A small helical binder has to cover a patch of exposed hydrophobic and aromatic side chains while also accommodating the charges of both signs around it. That is the problem posed by this site on a Sel1 repeat family protein from Ectothiorhodospiraceae. All structures and binding outcomes here are computed, and none has been measured.

Target sequence: MAQAAYAIGRRYEMGDGVAMQMETAARFYRQAALRGLPEAQHALGFLHATGQGVPRSNELAVSWLQQAAENGHAEAQHNLGVMYAEGRGVEVDYQTAVKWFYQAAINGCGPAREWLESRSDEAITVG

Starting binder, 76 residues: SVQEYKRRFKIIQRLMRQGGSDFFAIAIKNLKKNIKALKIMAKYSPEAKKLLKKTKKLLKIAKKSHKEAVAREAAQ

Backbone model:
Amino acid sequence: MAQAAYAIGRRYEMGDGVAMQMETAARFYRQAALRGLPEAQHALGFLHATGQGVPRSNELAVSWLQQAAENGHAEAQHNLGVMYAEGRGVEVDYQTAVKWFYQAAINGCGPAREWLESRSDEAITVG
Amino acid sequence: SVQEYKRRFKIIQRLMRQGGSDFFAIAIKNLKKNIKALKIMAKYSPEAKKLLKKTKKLLKIAKKSHKEAVAREAAQ
């Protein structure tokens, strides 16, 4: 089951009751992510972005973050926005980044809400 | 909680001030989701009932603004 695979992946990532093994964590995250679990899609995207347990790939990170973001994962929405704002694994697209930052803020992402509160009420241009 | 949906309402209002059809589409999607949740909460909370009323009004504005933005962009 997706939630069980995700939980096992977390144990290997954190070394909880087992030795820390990031490659093993990534494999369990992938099992859960393929079943559509947003938390696992986000976790796997993060591992690809940082090269932990898998080769670093911003393109794969964007692909997994896109799925998590479409499934309503607030932190993934924010992270995907950053990928578009900085051109990591995608061409820079400031309008798309702002759309994802707003969606993340609506869904309760703290960093996205702080980003909004630090800016004026005028139209926001990221760049 | 009702306070969380008040926060979401303010963020959606700000999103709508961006203008453009894409932002209004995002606003409409989220206002519809909020209305669904607020209808349940309004059975037990006068504050949720008040916010539901405001949210329904904002949705009508968002839909009208979306149509106007689409038309304006098609003319460009």

The binder meets a mostly helical surface with its first two helices. Helix 1 runs past target R113, I106, Y102, L116 and D121, while helix 2 faces target V98, K99 and Q103. Every substitution is in the binder, and each trial is compared with the parent, the best design up to that point.

## Trial 1: Position 8

What happens to binding in the R8Y variant?

Prediction: It likely drops sharply. In the parent, R8 on helix 1 lies against target I106 and hydrogen-bonds to its backbone, despite being near the like-charged target R113. The variant cannot be placed reliably on the target. A rigid tyrosine ring may be unable to reproduce arginine's pairing of a flexible stem with a hydrogen-bonding tip.

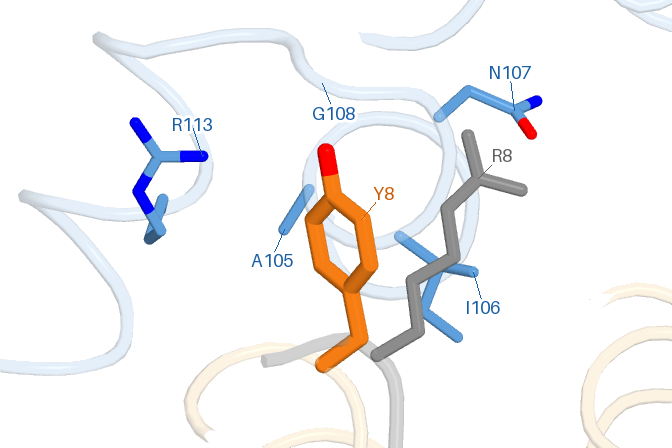
R8Y near target I106 and R113, with the old side chain gray, the new one orange and target residues blue. Dashes in these pictures mark polar contacts in a single prediction; the discussion ignores those that don't recur across predictions.

## Trial 2: Position 4

Would E4K be worth keeping for binding purposes?

Prediction: No, modelled binding declines steeply. E4, early in helix 1, forms a salt bridge with target R113, whereas K4 finds no lasting partner. Binder I11 also loses touch with target R113 and L116. Reversing the charge probably turns attraction into repulsion and loosens this end of the helix.

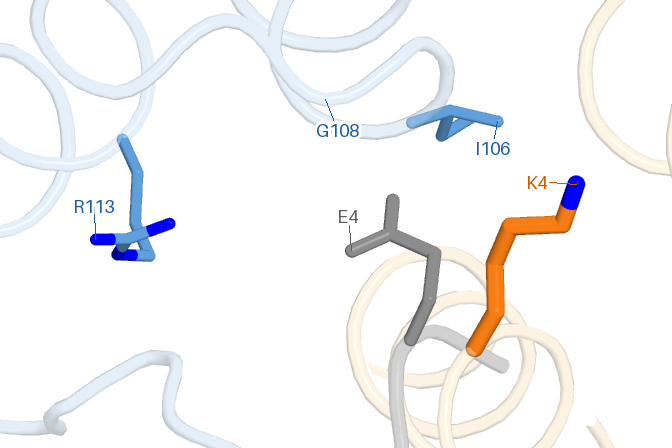
E4K with target I106, G108 and R113.

## Trial 3: Positions 4 and 11

How would you describe the impact of E4S+I11V on binding?

Prediction: Strongly negative, most likely. Serine cannot make the E4 salt bridge, and valine shortens I11, which nestles among target A105, I106, R113 and L116. No dependable bound arrangement emerges, and the loss cannot be divided between the two substitutions.

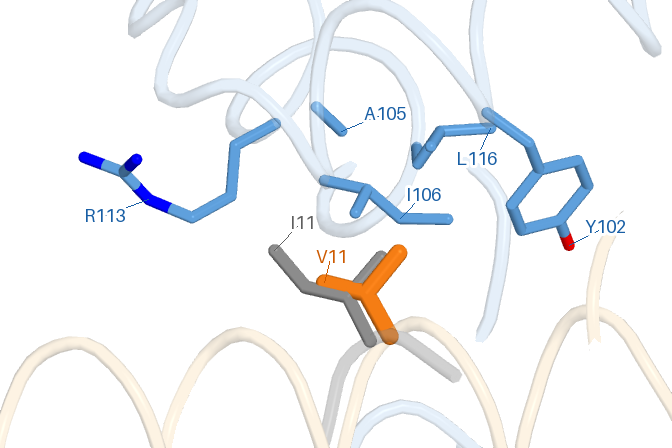
I11V among target Y102, A105, I106, R113 and L116.

## Trial 4: Position 11

Does I11S make this binder stickier to the target?

Prediction: No, it is expected to be far less sticky, and its position on the target becomes uncertain. Here I11 changes alone. Small, polar serine presumably leaves uncovered the nonpolar surface that isoleucine buries around target A105, I106 and L116.

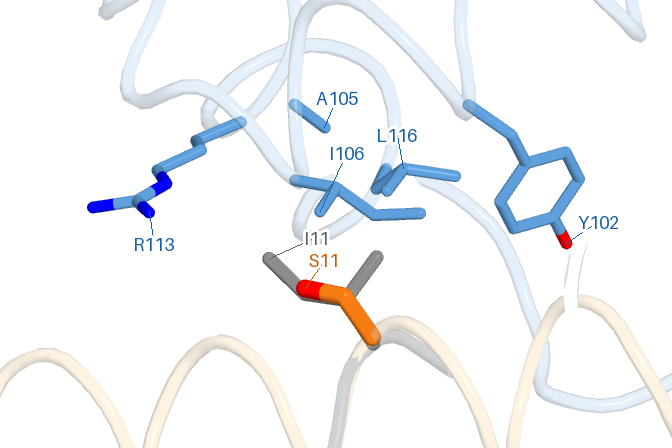
I11S, laid onto the parent's pose, with target A105, I106, R113 and L116.

## Trial 5: Position 7

What does R7S do to affinity for the target?

Prediction: It leaves computed affinity about unchanged. R7 on helix 1 sits close to target R113, positive beside positive, and S7 only grazes that residue. Removing the like charge brings no evident benefit, so this pairing probably costs little. The starting design remains the parent.

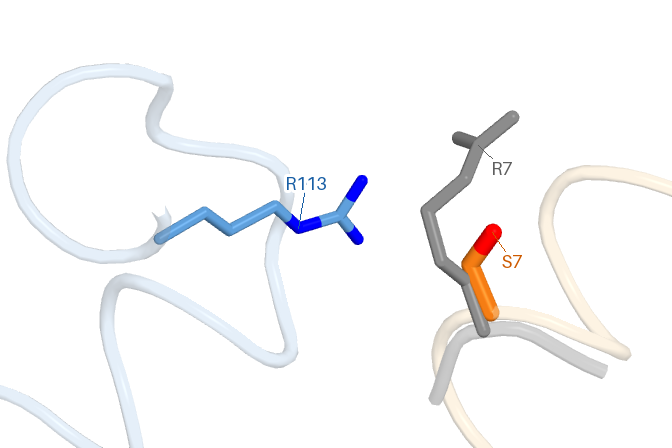
R7S beside target R113.

## Trial 6: Position 14

Does R14E impair binding to the target?

Prediction: Yes, modelled binding is impaired. R14 on helix 1 rests against target Y102 and L116, hydrogen-bonds to the backbone of L116, R119 and S120, and forms a salt bridge with D121. E14 retains only the Y102 contact. Binder Q18 gains a hydrogen bond to target R119, but the bridge from E4 to R113 disappears. Glutamate seems poorly suited to a spot lined with backbone carbonyls and an aspartate.

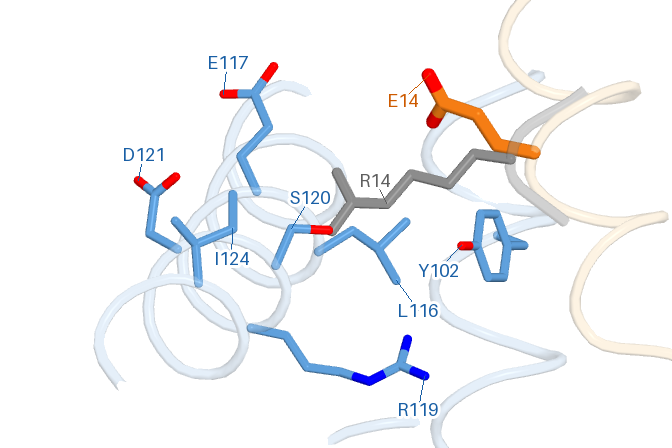
R14E with target Y102, L116, R119, S120 and D121.

## Trial 7: Positions 7 and 17

What happens to binding in the R7K+R17K variant?

Prediction: It likely goes up. Both helix 1 positions stay positive. K7 remains near target R113, while K17 gives up the salt bridge that R17 made with target D121. These contacts do not explain the gain, and neither substitution can be credited alone. Both are carried forward in the new parent.

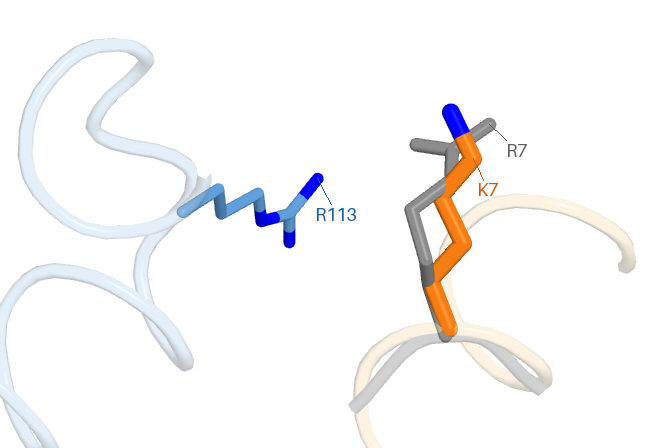
R7K beside target R113.

## Trial 8: Positions 8 and 26

Would R8W+I26D be worth adopting for binding?

Prediction: No, expected binding falls a long way, and the complex has no trustworthy model. Tryptophan puts a bulky ring where R8 meets target I106, echoing trial 1. On helix 2, aspartate removes the hydrophobic contact of I26 with target K99, though it offers an opposite charge. Either change could be responsible.

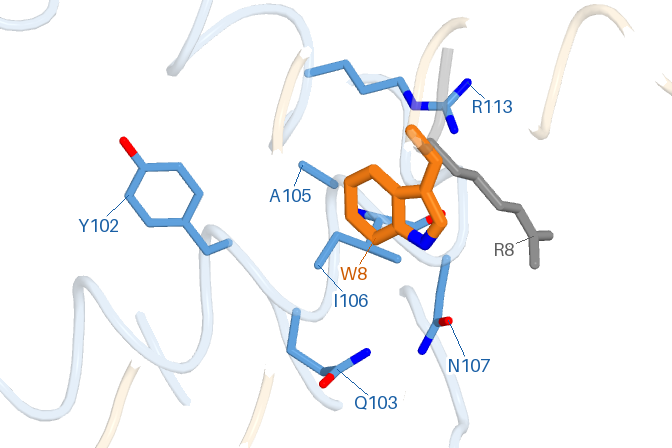
R8W, laid onto the parent's pose, near target I106, N107 and R113.

## Trial 9: Positions 7 and 8

How would you describe the impact of K7Q+R8E on binding?

Prediction: Very negative, most likely. Q7 hardly reaches target R113. E8 still touches target I106 but loses the backbone hydrogen bond, since a carboxylate cannot donate to a carbonyl. Position 7 tolerated serine earlier, which makes R8E the likelier cause, although this pair does not isolate it.

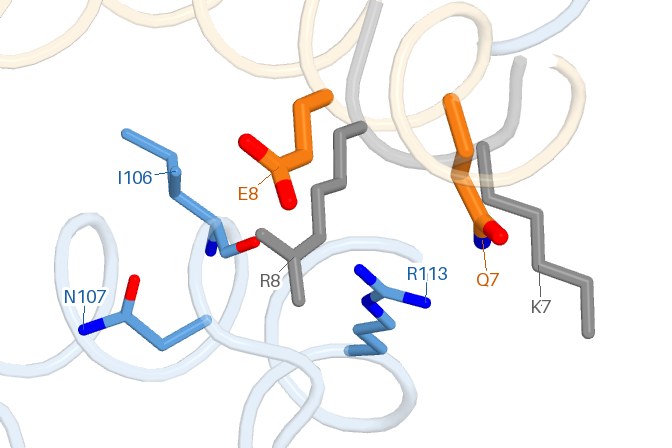
K7Q+R8E with target I106, N107 and R113.

## Trial 10: Positions 18 and 30

Does Q18L+N30H make the binder stickier?

Prediction: Yes, stickier in the model. On helix 1, L18 gives up glutamine's hydrogen bond to target Y102 but stays against the ring. On helix 2, H30 keeps asparagine's hydrogen bond to target Q103 and its contact with I106, and also leans on Q103. Binder I26 now reaches Q103 too, while I11 loses target L116. Better packing around Y102 and Q103 may explain the gain, which belongs to the pair. This variant becomes the parent.

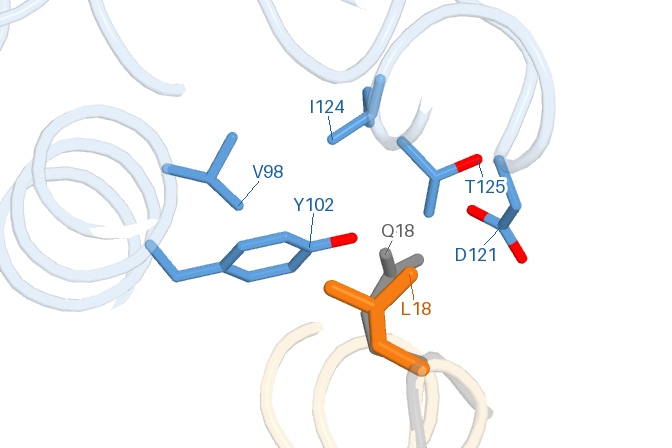
Q18L with target V98, Y102, D121, I124 and T125.

## Trial 11: Positions 18 and 30 again

What does L18P+H30N do to affinity?

Prediction: It lowers computed affinity greatly. P18 leaves target Y102 for T125. N30 still hydrogen-bonds to target Q103, but the extra packing there is lost, and binder R14 slips off target L116. A new salt bridge from binder K17 to target D121 does not compensate. Earlier parents carried N30, so helix distortion by proline is the more plausible culprit, though unproven.

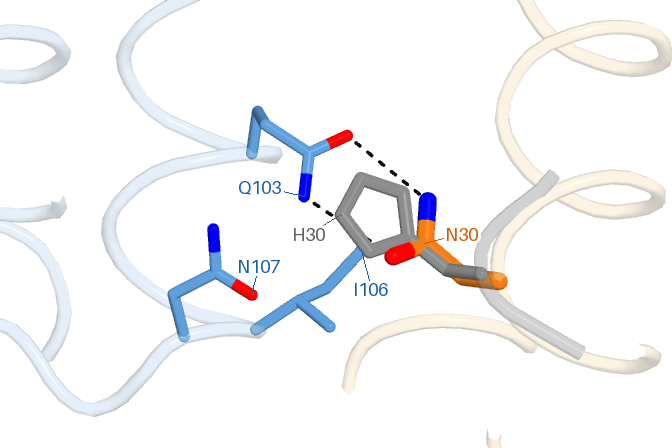
H30N with target Q103, I106 and N107.

## Trial 12: Position 9

Does F9L impair binding?

Prediction: No, binding is expected to stay about the same. Neither phenylalanine nor leucine at this helix 1 position makes sustained contact with the target, so swapping one hydrophobic group for another plausibly matters little. Binder L18 picks up contacts with target D121 and T125 without clear benefit, and the parent keeps F9.

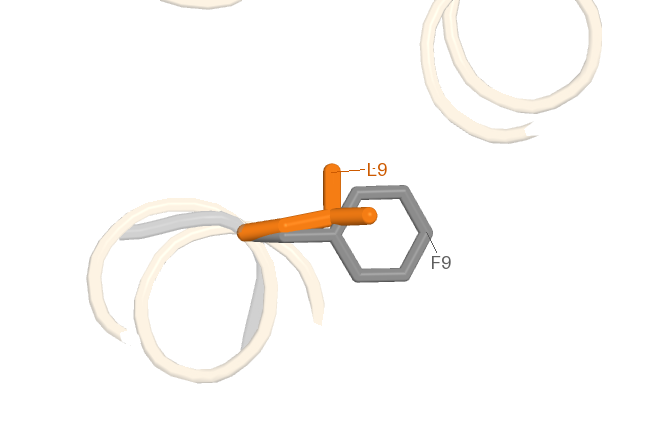
F9L, with no target residue close enough to be drawn.

## Trial 13: Positions 17 and 23

What happens to binding with K17Y+F23Y?

Prediction: It likely goes down a great deal. K17 only brushes target D121, and Y17 has no regular partner. On helix 2, F23 touches target V98 and K99, while Y23 keeps only K99. Binder I11 regains target L116, but R14, though now against S120, loses its Y102 contact, its R119 backbone hydrogen bond and its D121 salt bridge. That disturbance may account for the drop, whichever tyrosine causes it.

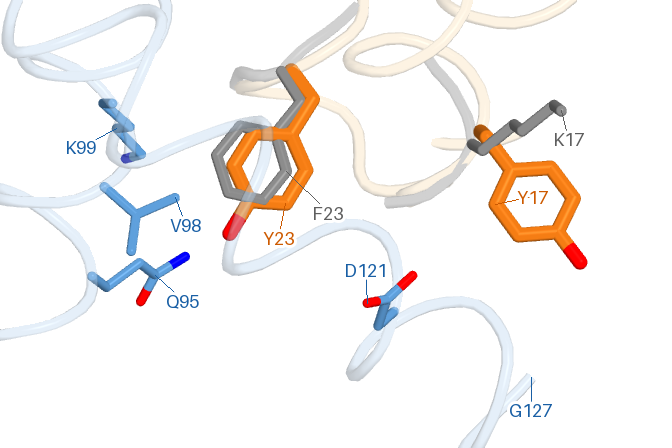
K17Y+F23Y with target V98, K99 and D121.

## Trial 14: Position 22

If D22M were adopted, would it help binding?

Prediction: No, modelled binding declines. D22 on helix 2 lies against target K99 and forms a salt bridge with it. Uncharged methionine touches target Q95 instead, apparently a poor exchange for the charge pair.

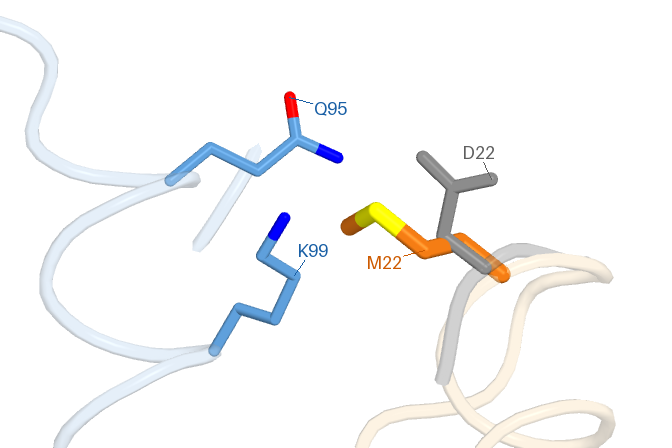
D22M with target Q95 and K99.

## Trial 15: Positions 4 and 23

How would you describe the effect of E4T+F23N on binding?

Prediction: Heavily negative, most likely. T4 loses the salt bridge to target R113, and N23 leaves V98 and scarcely meets K99. Binder R14 and L18 gain contact with target D121, to no avail. The result fits the other replacements of E4, but F23N may share the blame.

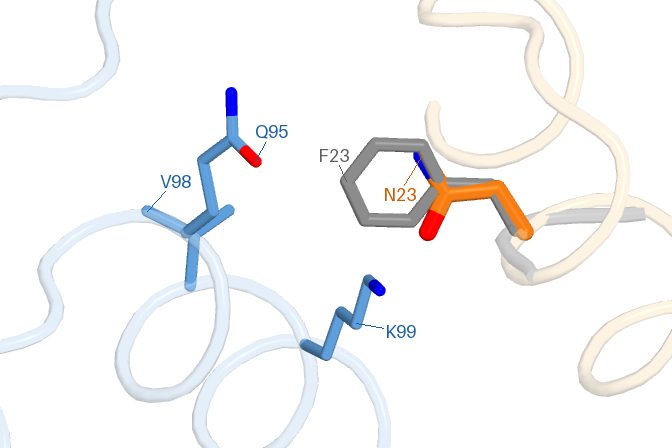
F23N with target Q95, V98 and K99.

## Trial 16: Position 15

Does L15I make the binder stickier?

Prediction: No, it is computed to be much less sticky. Both side chains touch target Y102 from helix 1, so the contacts do not explain the loss. Isoleucine branches closer to the backbone, which might spoil a close fit or make the helix less favorable.

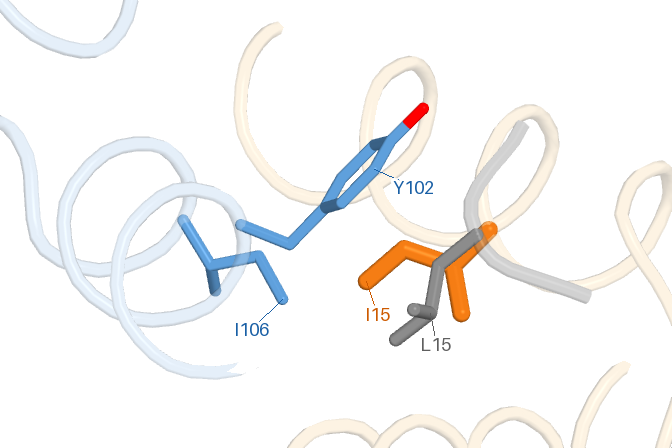
L15I with target Y102 and I106.

## Trial 17: Position 23

What does F23K do to affinity?

Prediction: It raises computed affinity. K23 gives up phenylalanine's contact with target V98 and stays against K99 despite their like charges. The contacts offer no clear reason for the gain, but they suggest that reaching V98 is dispensable, and that losing it need not explain trials 13 and 15. F23K joins the parent.

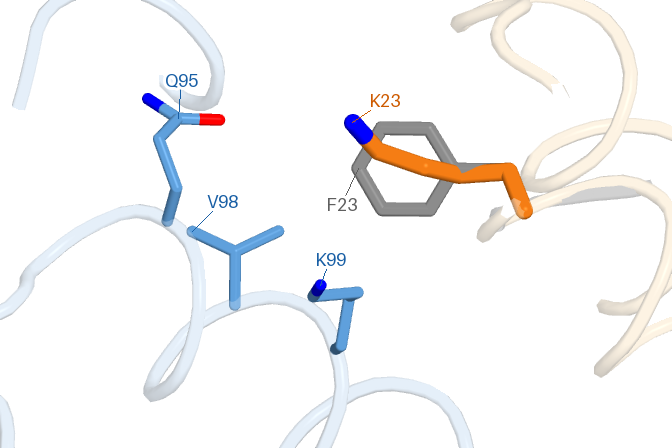
F23K with target Q95, V98 and K99.

## Trial 18: Positions 12 and 18

Does I12Q+L18E impair binding?

Prediction: Yes, it is expected to impair binding severely, and no convincing docked arrangement is found. In the parent, I12 on helix 1 covers target I106 and L18 covers Y102. Both become polar, and E18 may bring a negative charge near target D121. Their separate effects are unknown, and neither is kept.

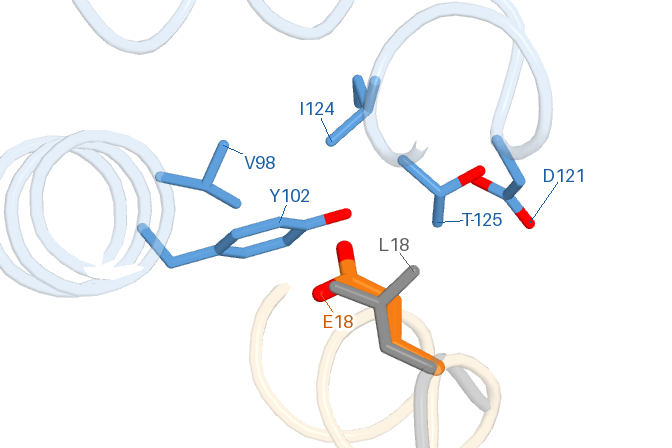
L18E, laid onto the parent's pose, with target Y102, D121 and I124.

## What this target wants

The best design comes from trial 17 and carries R7K+R17K+Q18L+F23K+N30H. It is predicted to bind far better than the starting design, with a confidently modelled interface.

Final binder: SVQEYKKRFKIIQRLMKLGGSDKFAIAIKHLKKNIKALKIMAKYSPEAKKLLKKTKKLLKIAKKSHKEAVAREAAQ

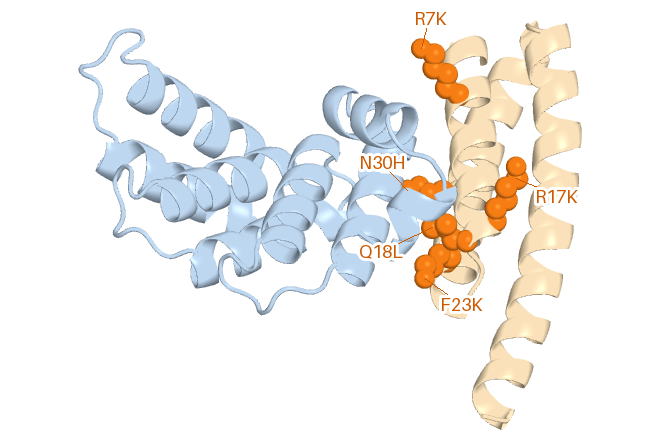
The final complex, with the target pale blue, the binder pale orange and side chains that differ from the start as orange spheres.

The predictions favor a hydrophobic center on helix 1, with isoleucine at binder position 11 and leucine at 15 covering the region of target Y102, A105 and I106. I12 and L18 extend that cover, although neither was changed alone.

Around this center they favor specific polar partners: E4 for target R113, D22 for target K99, R8 for the backbone of target I106, and R14 for target D121 and the backbone of L116 and R119. On helix 2, the favored design has lysine at 23 and surrounds target Q103 with I26 and hydrogen bonds from K29 and H30. Binder positions 7 and 9 appear more tolerant, and 17 needs no salt bridge.

The predictions argue against reversing or removing the paired charges, placing an aromatic ring at 8, making 11 small and polar, using isoleucine at 15 and, less certainly, putting proline at 18. They give no support to removing a positive residue merely because it sits near another.